# Recognition of an Enterococcus cecorum mobilization protein by a minibinder

The target was the mobilization protein of Enterococcus cecorum.

Target sequence: MEMKEIRIRNISSHEYEQLKKLAERLNYPNLNQFLLSQFKTIIDNGSLNYLHNEFVDELLELKELQKEINENMVKLQVTEIGLKNQVDQYGQAIMLWLELLEYSMKNVR

Starting binder: DEEKIRQLRELKDKILEKFARITKAMFKVLKSSDGELIKELFSEIRKLIREIRSEFKEQLKIFKEL

All structures here were modelled, and every binding outcome is a prediction drawn from them, not a measurement.

## The acidic patch and its hydrophobic neighbours

The first step, F27→E + F42→H + R46→S in the binder, underperformed the starting design in silico. On helix 1, F27 had rested against target L100. On helix 2, F42 had lain among target L48, L51, F55 and L101, while R46 formed salt bridges with target E54 and E58. The variant could not be placed reliably, so its contacts were unknown. Lost hydrophobic cover and lost charge pairing were both plausible causes.

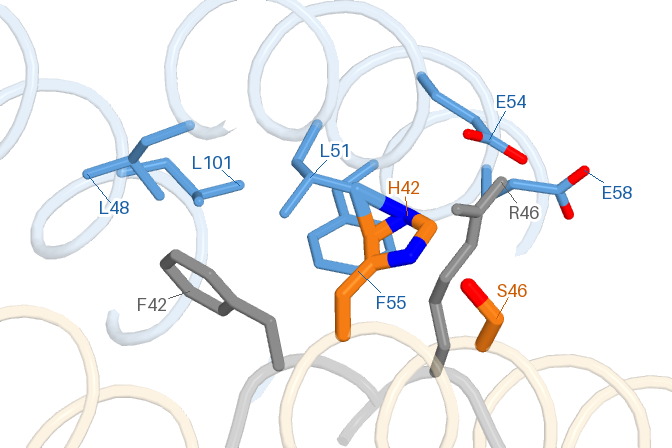
F42→H and R46→S near target L48, L51, E54, F55, E58 and L101, with old side chains gray, new ones orange and target residues blue. These views use one predicted model apiece and draw its polar contacts as dashes; the text counts only contacts that most of the models share.

R9→W + R46→E + R53→D was predicted to bind more weakly than the incumbent, still the starting design. Each arginine had paired with target glutamate: R9 with E80, R46 with E54 and E58, and R53 with E61. No dependable complex emerged, perhaps because the swaps removed these pairs and turned acidic side chains toward an acidic surface.

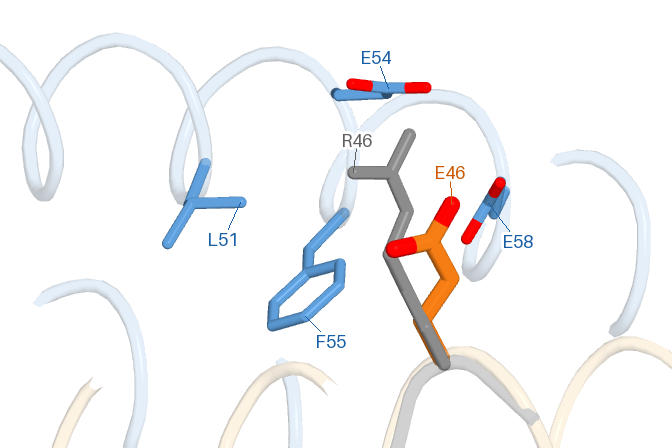
R46→E, laid onto the earlier design's pose, beside target L51, E54, F55 and E58.

L30→F left predicted binding essentially unchanged and was not kept. Near the end of helix 1, the leucine had touched target L100, Y103 and S104, whereas the phenylalanine packed only on Y103. Contact between the aromatic rings may have made up for the narrower footprint.

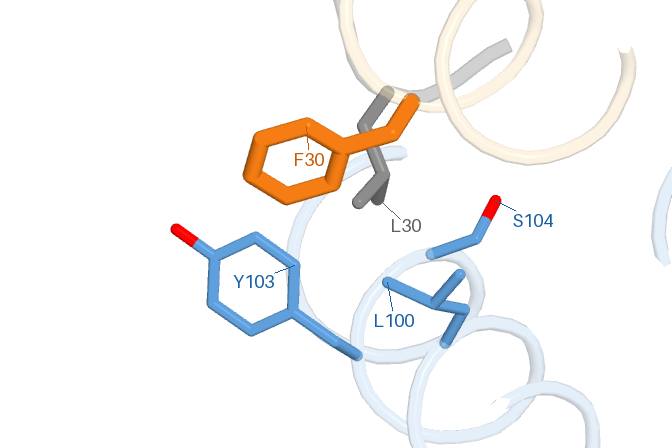
L30→F with target L100, Y103 and S104.

## The hydrophobic face of the two helices

For F19→L + I22→S + F56→I, the predicted effect was negative. Binder F19 had nestled against target Y90, A93, I94 and W97, with I22 also on W97. From helix 2, F56 had reached target L62, L65, I69 and Y90. The variant's position was uncertain, but all the replacements were smaller and probably left this nonpolar region poorly filled.

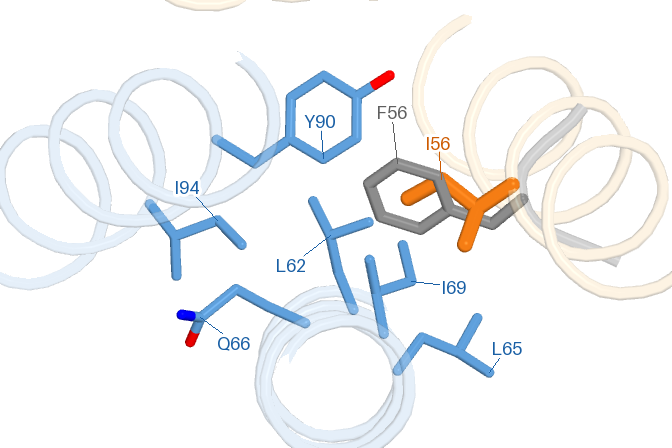
F56→I among target L62, L65, Q66, I69, Y90 and I94.

The modelled interaction also got weaker with F19→M + F42→I + Q59→R, and no clear binding arrangement was found. The swaps removed the binder's rings beside target W97 and F55, and put a long, charged side chain where Q59 had only grazed target I69 and Y90. Their separate effects could not be distinguished.

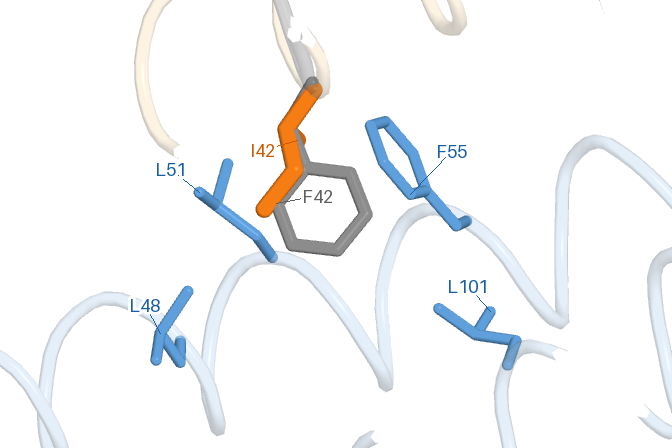
F42→I, laid onto the earlier design's pose, near target L48, L51, F55 and L101.

F27→Y + V29→I + L60→F was predicted to destabilize the complex. Binder F27 had met target L100, V29 had just brushed target S104, and L60 had packed on target E68 and I69. Every swap added bulk, so crowding was possible, but without a trustworthy model no clash could be located.

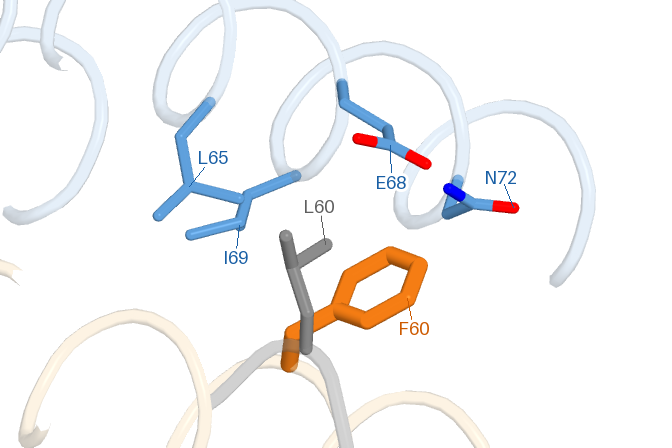
L60→F beside target L65, E68, I69 and N72.

On its own, R46→N underperformed in silico. The arginine had laid its long stem against target E54 and F55 and offered its positive tip to E54 and E58. The variant lacked a well-defined pose, but asparagine is short and neutral and could hardly have served either role. This isolated swap suggested that changing R46 had contributed to the first two steps' outcomes.

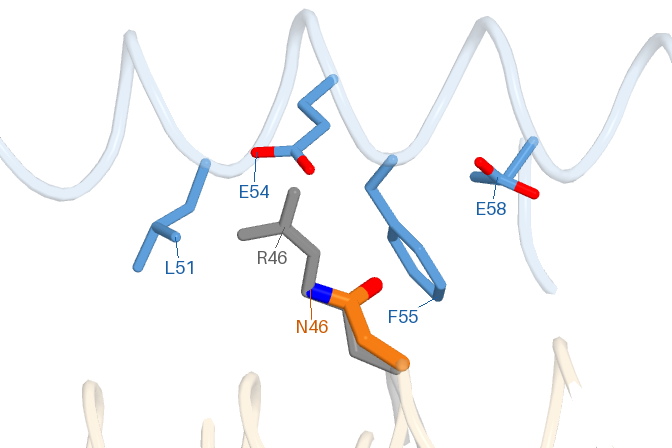
R46→N facing target L51, E54, F55 and E58.

F19→M + E36→K + L66→M was predicted to bind more tightly and became the incumbent. Binder M19 kept contact with target Y90 and W97, though in this model not with A93 or I94. At the binder's C-terminus, M66 packed on target L76, which the leucine had scarcely reached. Neither residue at position 36 made a lasting target contact. Elsewhere, binder Q59 gained a hydrogen bond to target Y90, and F63 settled against target N72.

Flexible methionines may have let the helices seat better, and lysine may have suited the target's acidic surface from a distance, but no swap could be credited alone. Since F19→M had also appeared in a weaker variant, its companions evidently mattered.

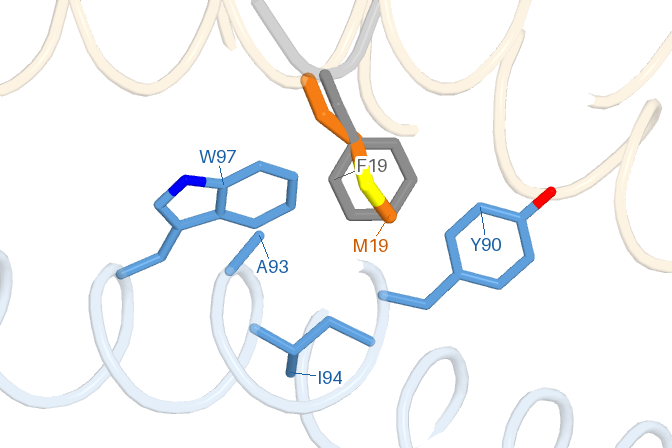
F19→M with target Y90, A93, I94 and W97.

## The ends of the interface and the charged rim

F27→Y + I45→V + F63→A made little predicted difference, and the incumbent stayed. Binder Y27 still met target L100, and V45 still met target F55. F63 had covered target I69, N72, M73 and L76, whereas alanine only skimmed N72. Binder R9 gained packing on target L83 and F56 on target Q66, while M26 lost target W97. These shifts may have balanced out, and the large ring at position 63 appeared dispensable in this combination.

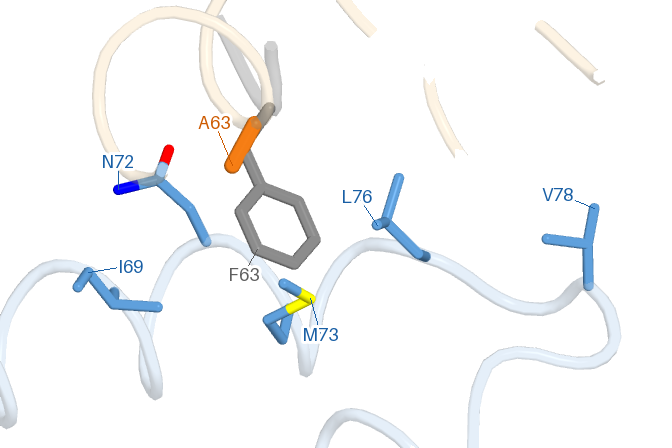
F63→A near target I69, N72, M73, L76 and V78.

With R53→N + Q59→H + L60→E, the modelled interaction got much weaker, and the binder had no reliable placement. On helix 2, R53 had paired with target E61 and leaned on L62, Q59 had hydrogen-bonded to target Y90, and L60 had packed on target E68 and I69. Losing a salt bridge while bringing a new negative charge close to E68 offered a likely, though unproven, explanation.

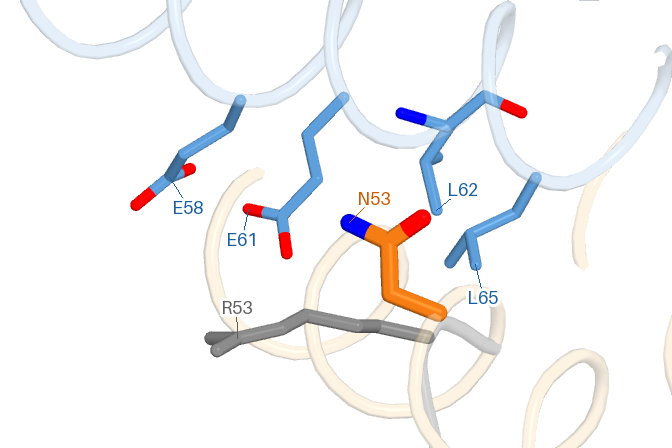
R53→N, laid onto the earlier design's pose, by target E58, E61, L62 and L65.

The predicted effect of K12→F + R46→W + L60→K was negative. On helix 1, F12 extended the lysine's contact with target Q86 to L83, V87 and Y90. Binder W46 packed on target E54, F55 and E58 but could form no salt bridges, and K60 exchanged packing for a salt bridge to target E68.

The neighbours shifted too: binder I49 moved from target L59 to F55, R53 gained a salt bridge to target E58 while losing its packing on E61, and L8 lost target L83. The new contacts apparently did not repay the loss of R46's charge and the disturbed packing.

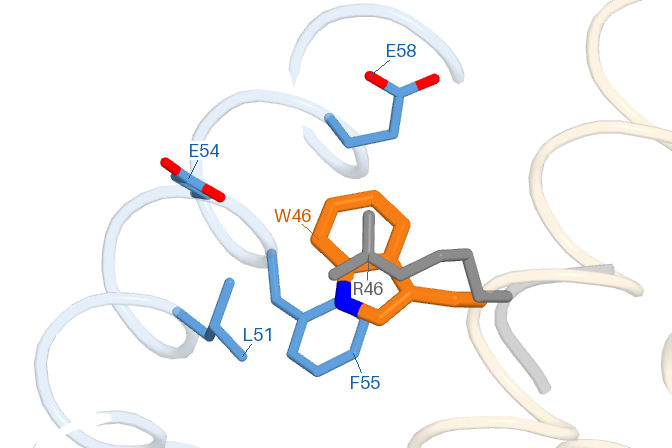
R46→W against target L51, E54, F55 and E58.

I5→V + K12→D + F42→H performed about as well as the incumbent in silico and was not adopted. Binder V5 lost the isoleucine's faint contact with target V78 and L83. D12 stayed against target Q86 and added a hydrogen bond to Y90. H42 gave up the phenylalanine's packing on target L48, L51, F55 and L101, and only grazed target H52. Either that packing mattered less than it appeared to, or the change at position 12 compensated.

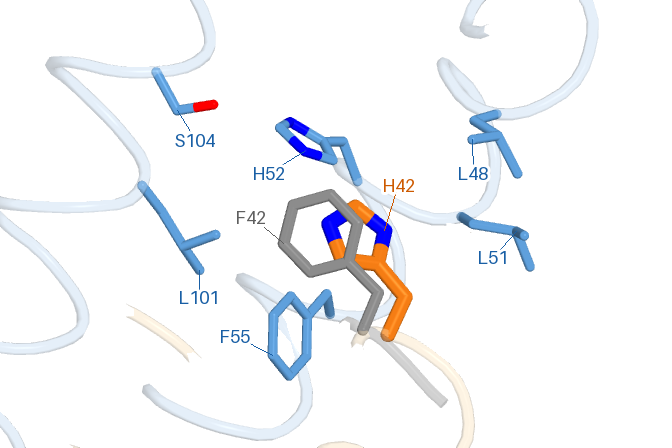
F42→H near target L48, L51, H52, F55, L101 and S104.

## Along the target's C-terminal helix

The single swap M19→L was predicted to destabilize the complex severely. Methionine had fitted against target Y90 and W97, whereas the leucine variant yielded no convincing pose. The two side chains are similar in size and hydrophobicity, so shape was the likelier issue. Branched leucine may have been unable to follow either methionine's flexible chain or the original phenylalanine's flat ring between the target's aromatics.

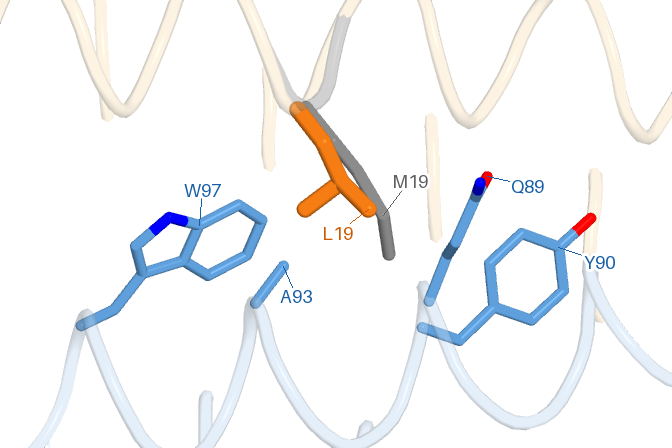
M19→L, laid onto the earlier design's pose, with target Q89, Y90, A93 and W97.

F27→N was predicted to bind more weakly, and its placement was uncertain. A small amide probably could not replace the ring's hydrophobic cover of target L100. Tyrosine had preserved that contact in an earlier combination, consistent with a preference for a large, mostly nonpolar side chain.

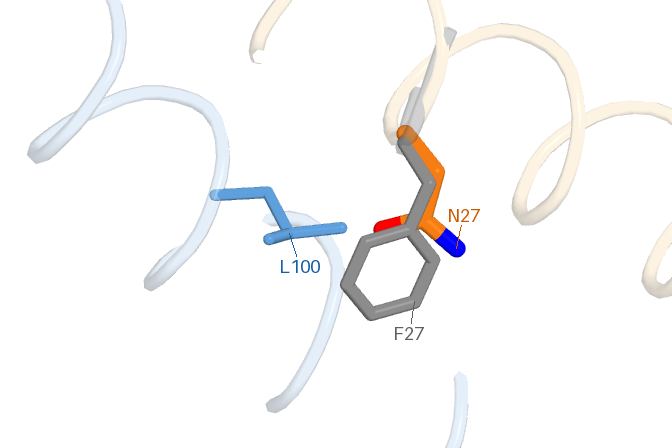
F27→N beside target L100.

L30→V + K39→R + R46→K underperformed by a wide margin in silico, giving no dependable complex. Binder L30 had spanned target L100, Y103 and S104, and valine may have been too short to do so. Binder K39 had no persistent target contact in the incumbent. Lysine at position 46 retained the charge but lacked arginine's broad, hydrogen-bonding guanidinium group. The chemically conservative swaps were costly together, though the share of each was unknown.

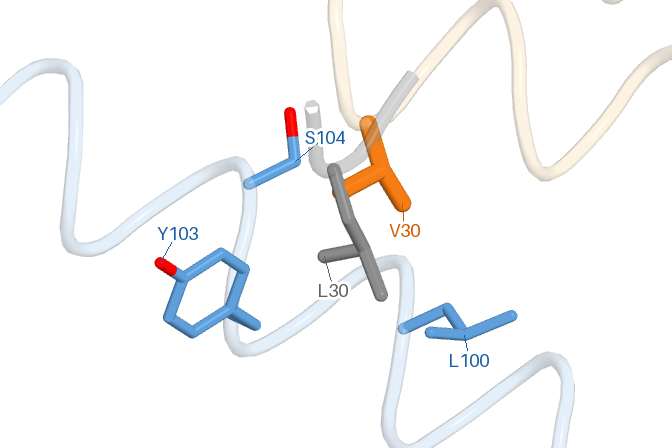
L30→V near target L100, Y103 and S104.

## Around target Q86 and Y90

K12→G strongly outperformed the incumbent in silico and replaced it. The lysine had packed on target Q86, while glycine made only slight contact with Q86 and Y90. The gains appeared nearby on helix 1, where I5 now packed on target E80 and R9 on target G82 and L83.

Glycine usually destabilizes a helix, but here removing the side chain seemingly let the helix approach the target more closely. That reading also fitted the earlier combinations, in which phenylalanine and aspartate made extra contacts from this position without an overall gain.

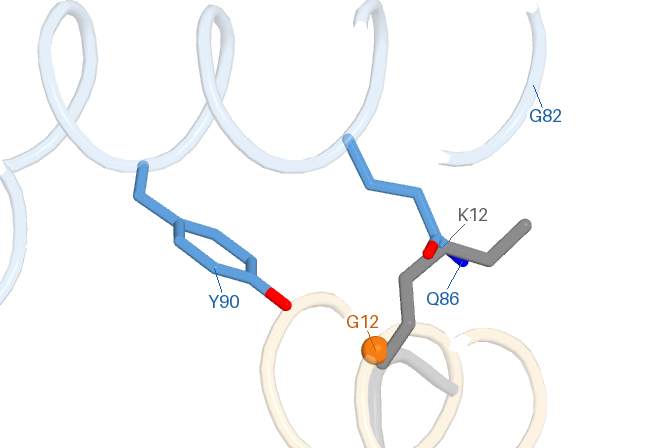
K12→G with target G82, Q86 and Y90.

The modelled interaction got weaker with F56→W, which was not retained. Tryptophan touched the same target residues as phenylalanine: L62, L65, Q66, I69, Y90 and I94. Binder R53 gained contact with target L65, but M19 lost target I94, I49 lost target L59, and R50 lost its salt bridge to target E58. The larger ring probably wedged its neighbours away from the surface.

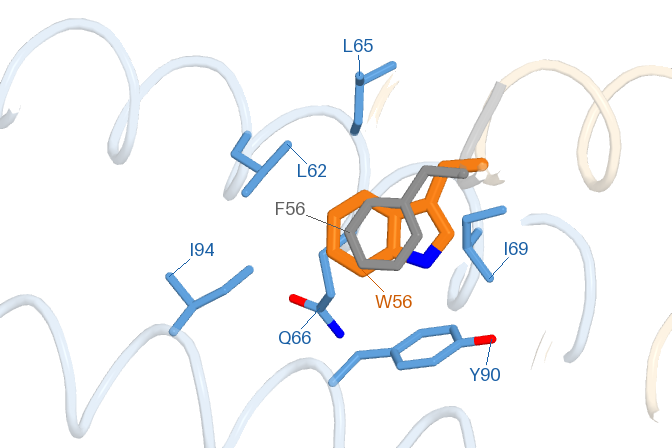
F56→W among target L62, L65, Q66, I69, Y90 and I94.

## What the predictions favored

The best design carried K12→G + F19→M + E36→K + L66→M. It was predicted to bind much more tightly than the starting design, with a confidently modelled interface.

Final binder: DEEKIRQLRELGDKILEKMARITKAMFKVLKSSDGKLIKELFSEIRKLIREIRSEFKEQLKIFKEM

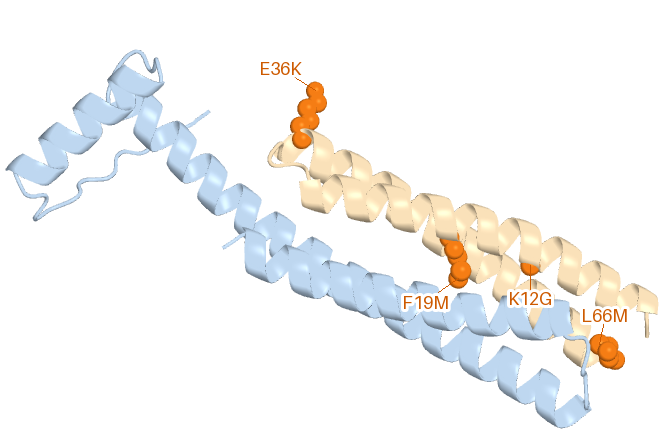
The whole final complex, with the target pale blue, the binder pale orange and side chains that differ from the start as orange spheres.

The predictions favored a closely fitted hydrophobic face. On binder helix 1, this meant methionine at position 19 against target Y90, A93, I94 and W97, with phenylalanine also workable, and an aromatic ring at 27 over target L100. Position 30 accepted leucine or phenylalanine. On helix 2, F56 filled the site between target L62, I69, Y90 and I94. Binder F42 and F63 were replaceable in some combinations despite their broad contacts.

Along the acidic rim, the models favored arginine at binder position 46, near target E58, and every variant that replaced it fared worse. Binder R9, R50 and R53 also paired with target glutamates, although none was tested alone. At position 12, beside target Q86, the preference was for glycine, which apparently left room for its neighbours to pack.

The predictions argued against leucine at binder position 19, a small polar residue at 27, a ring as large as tryptophan at 56 and, less directly, acidic side chains facing the target's glutamates.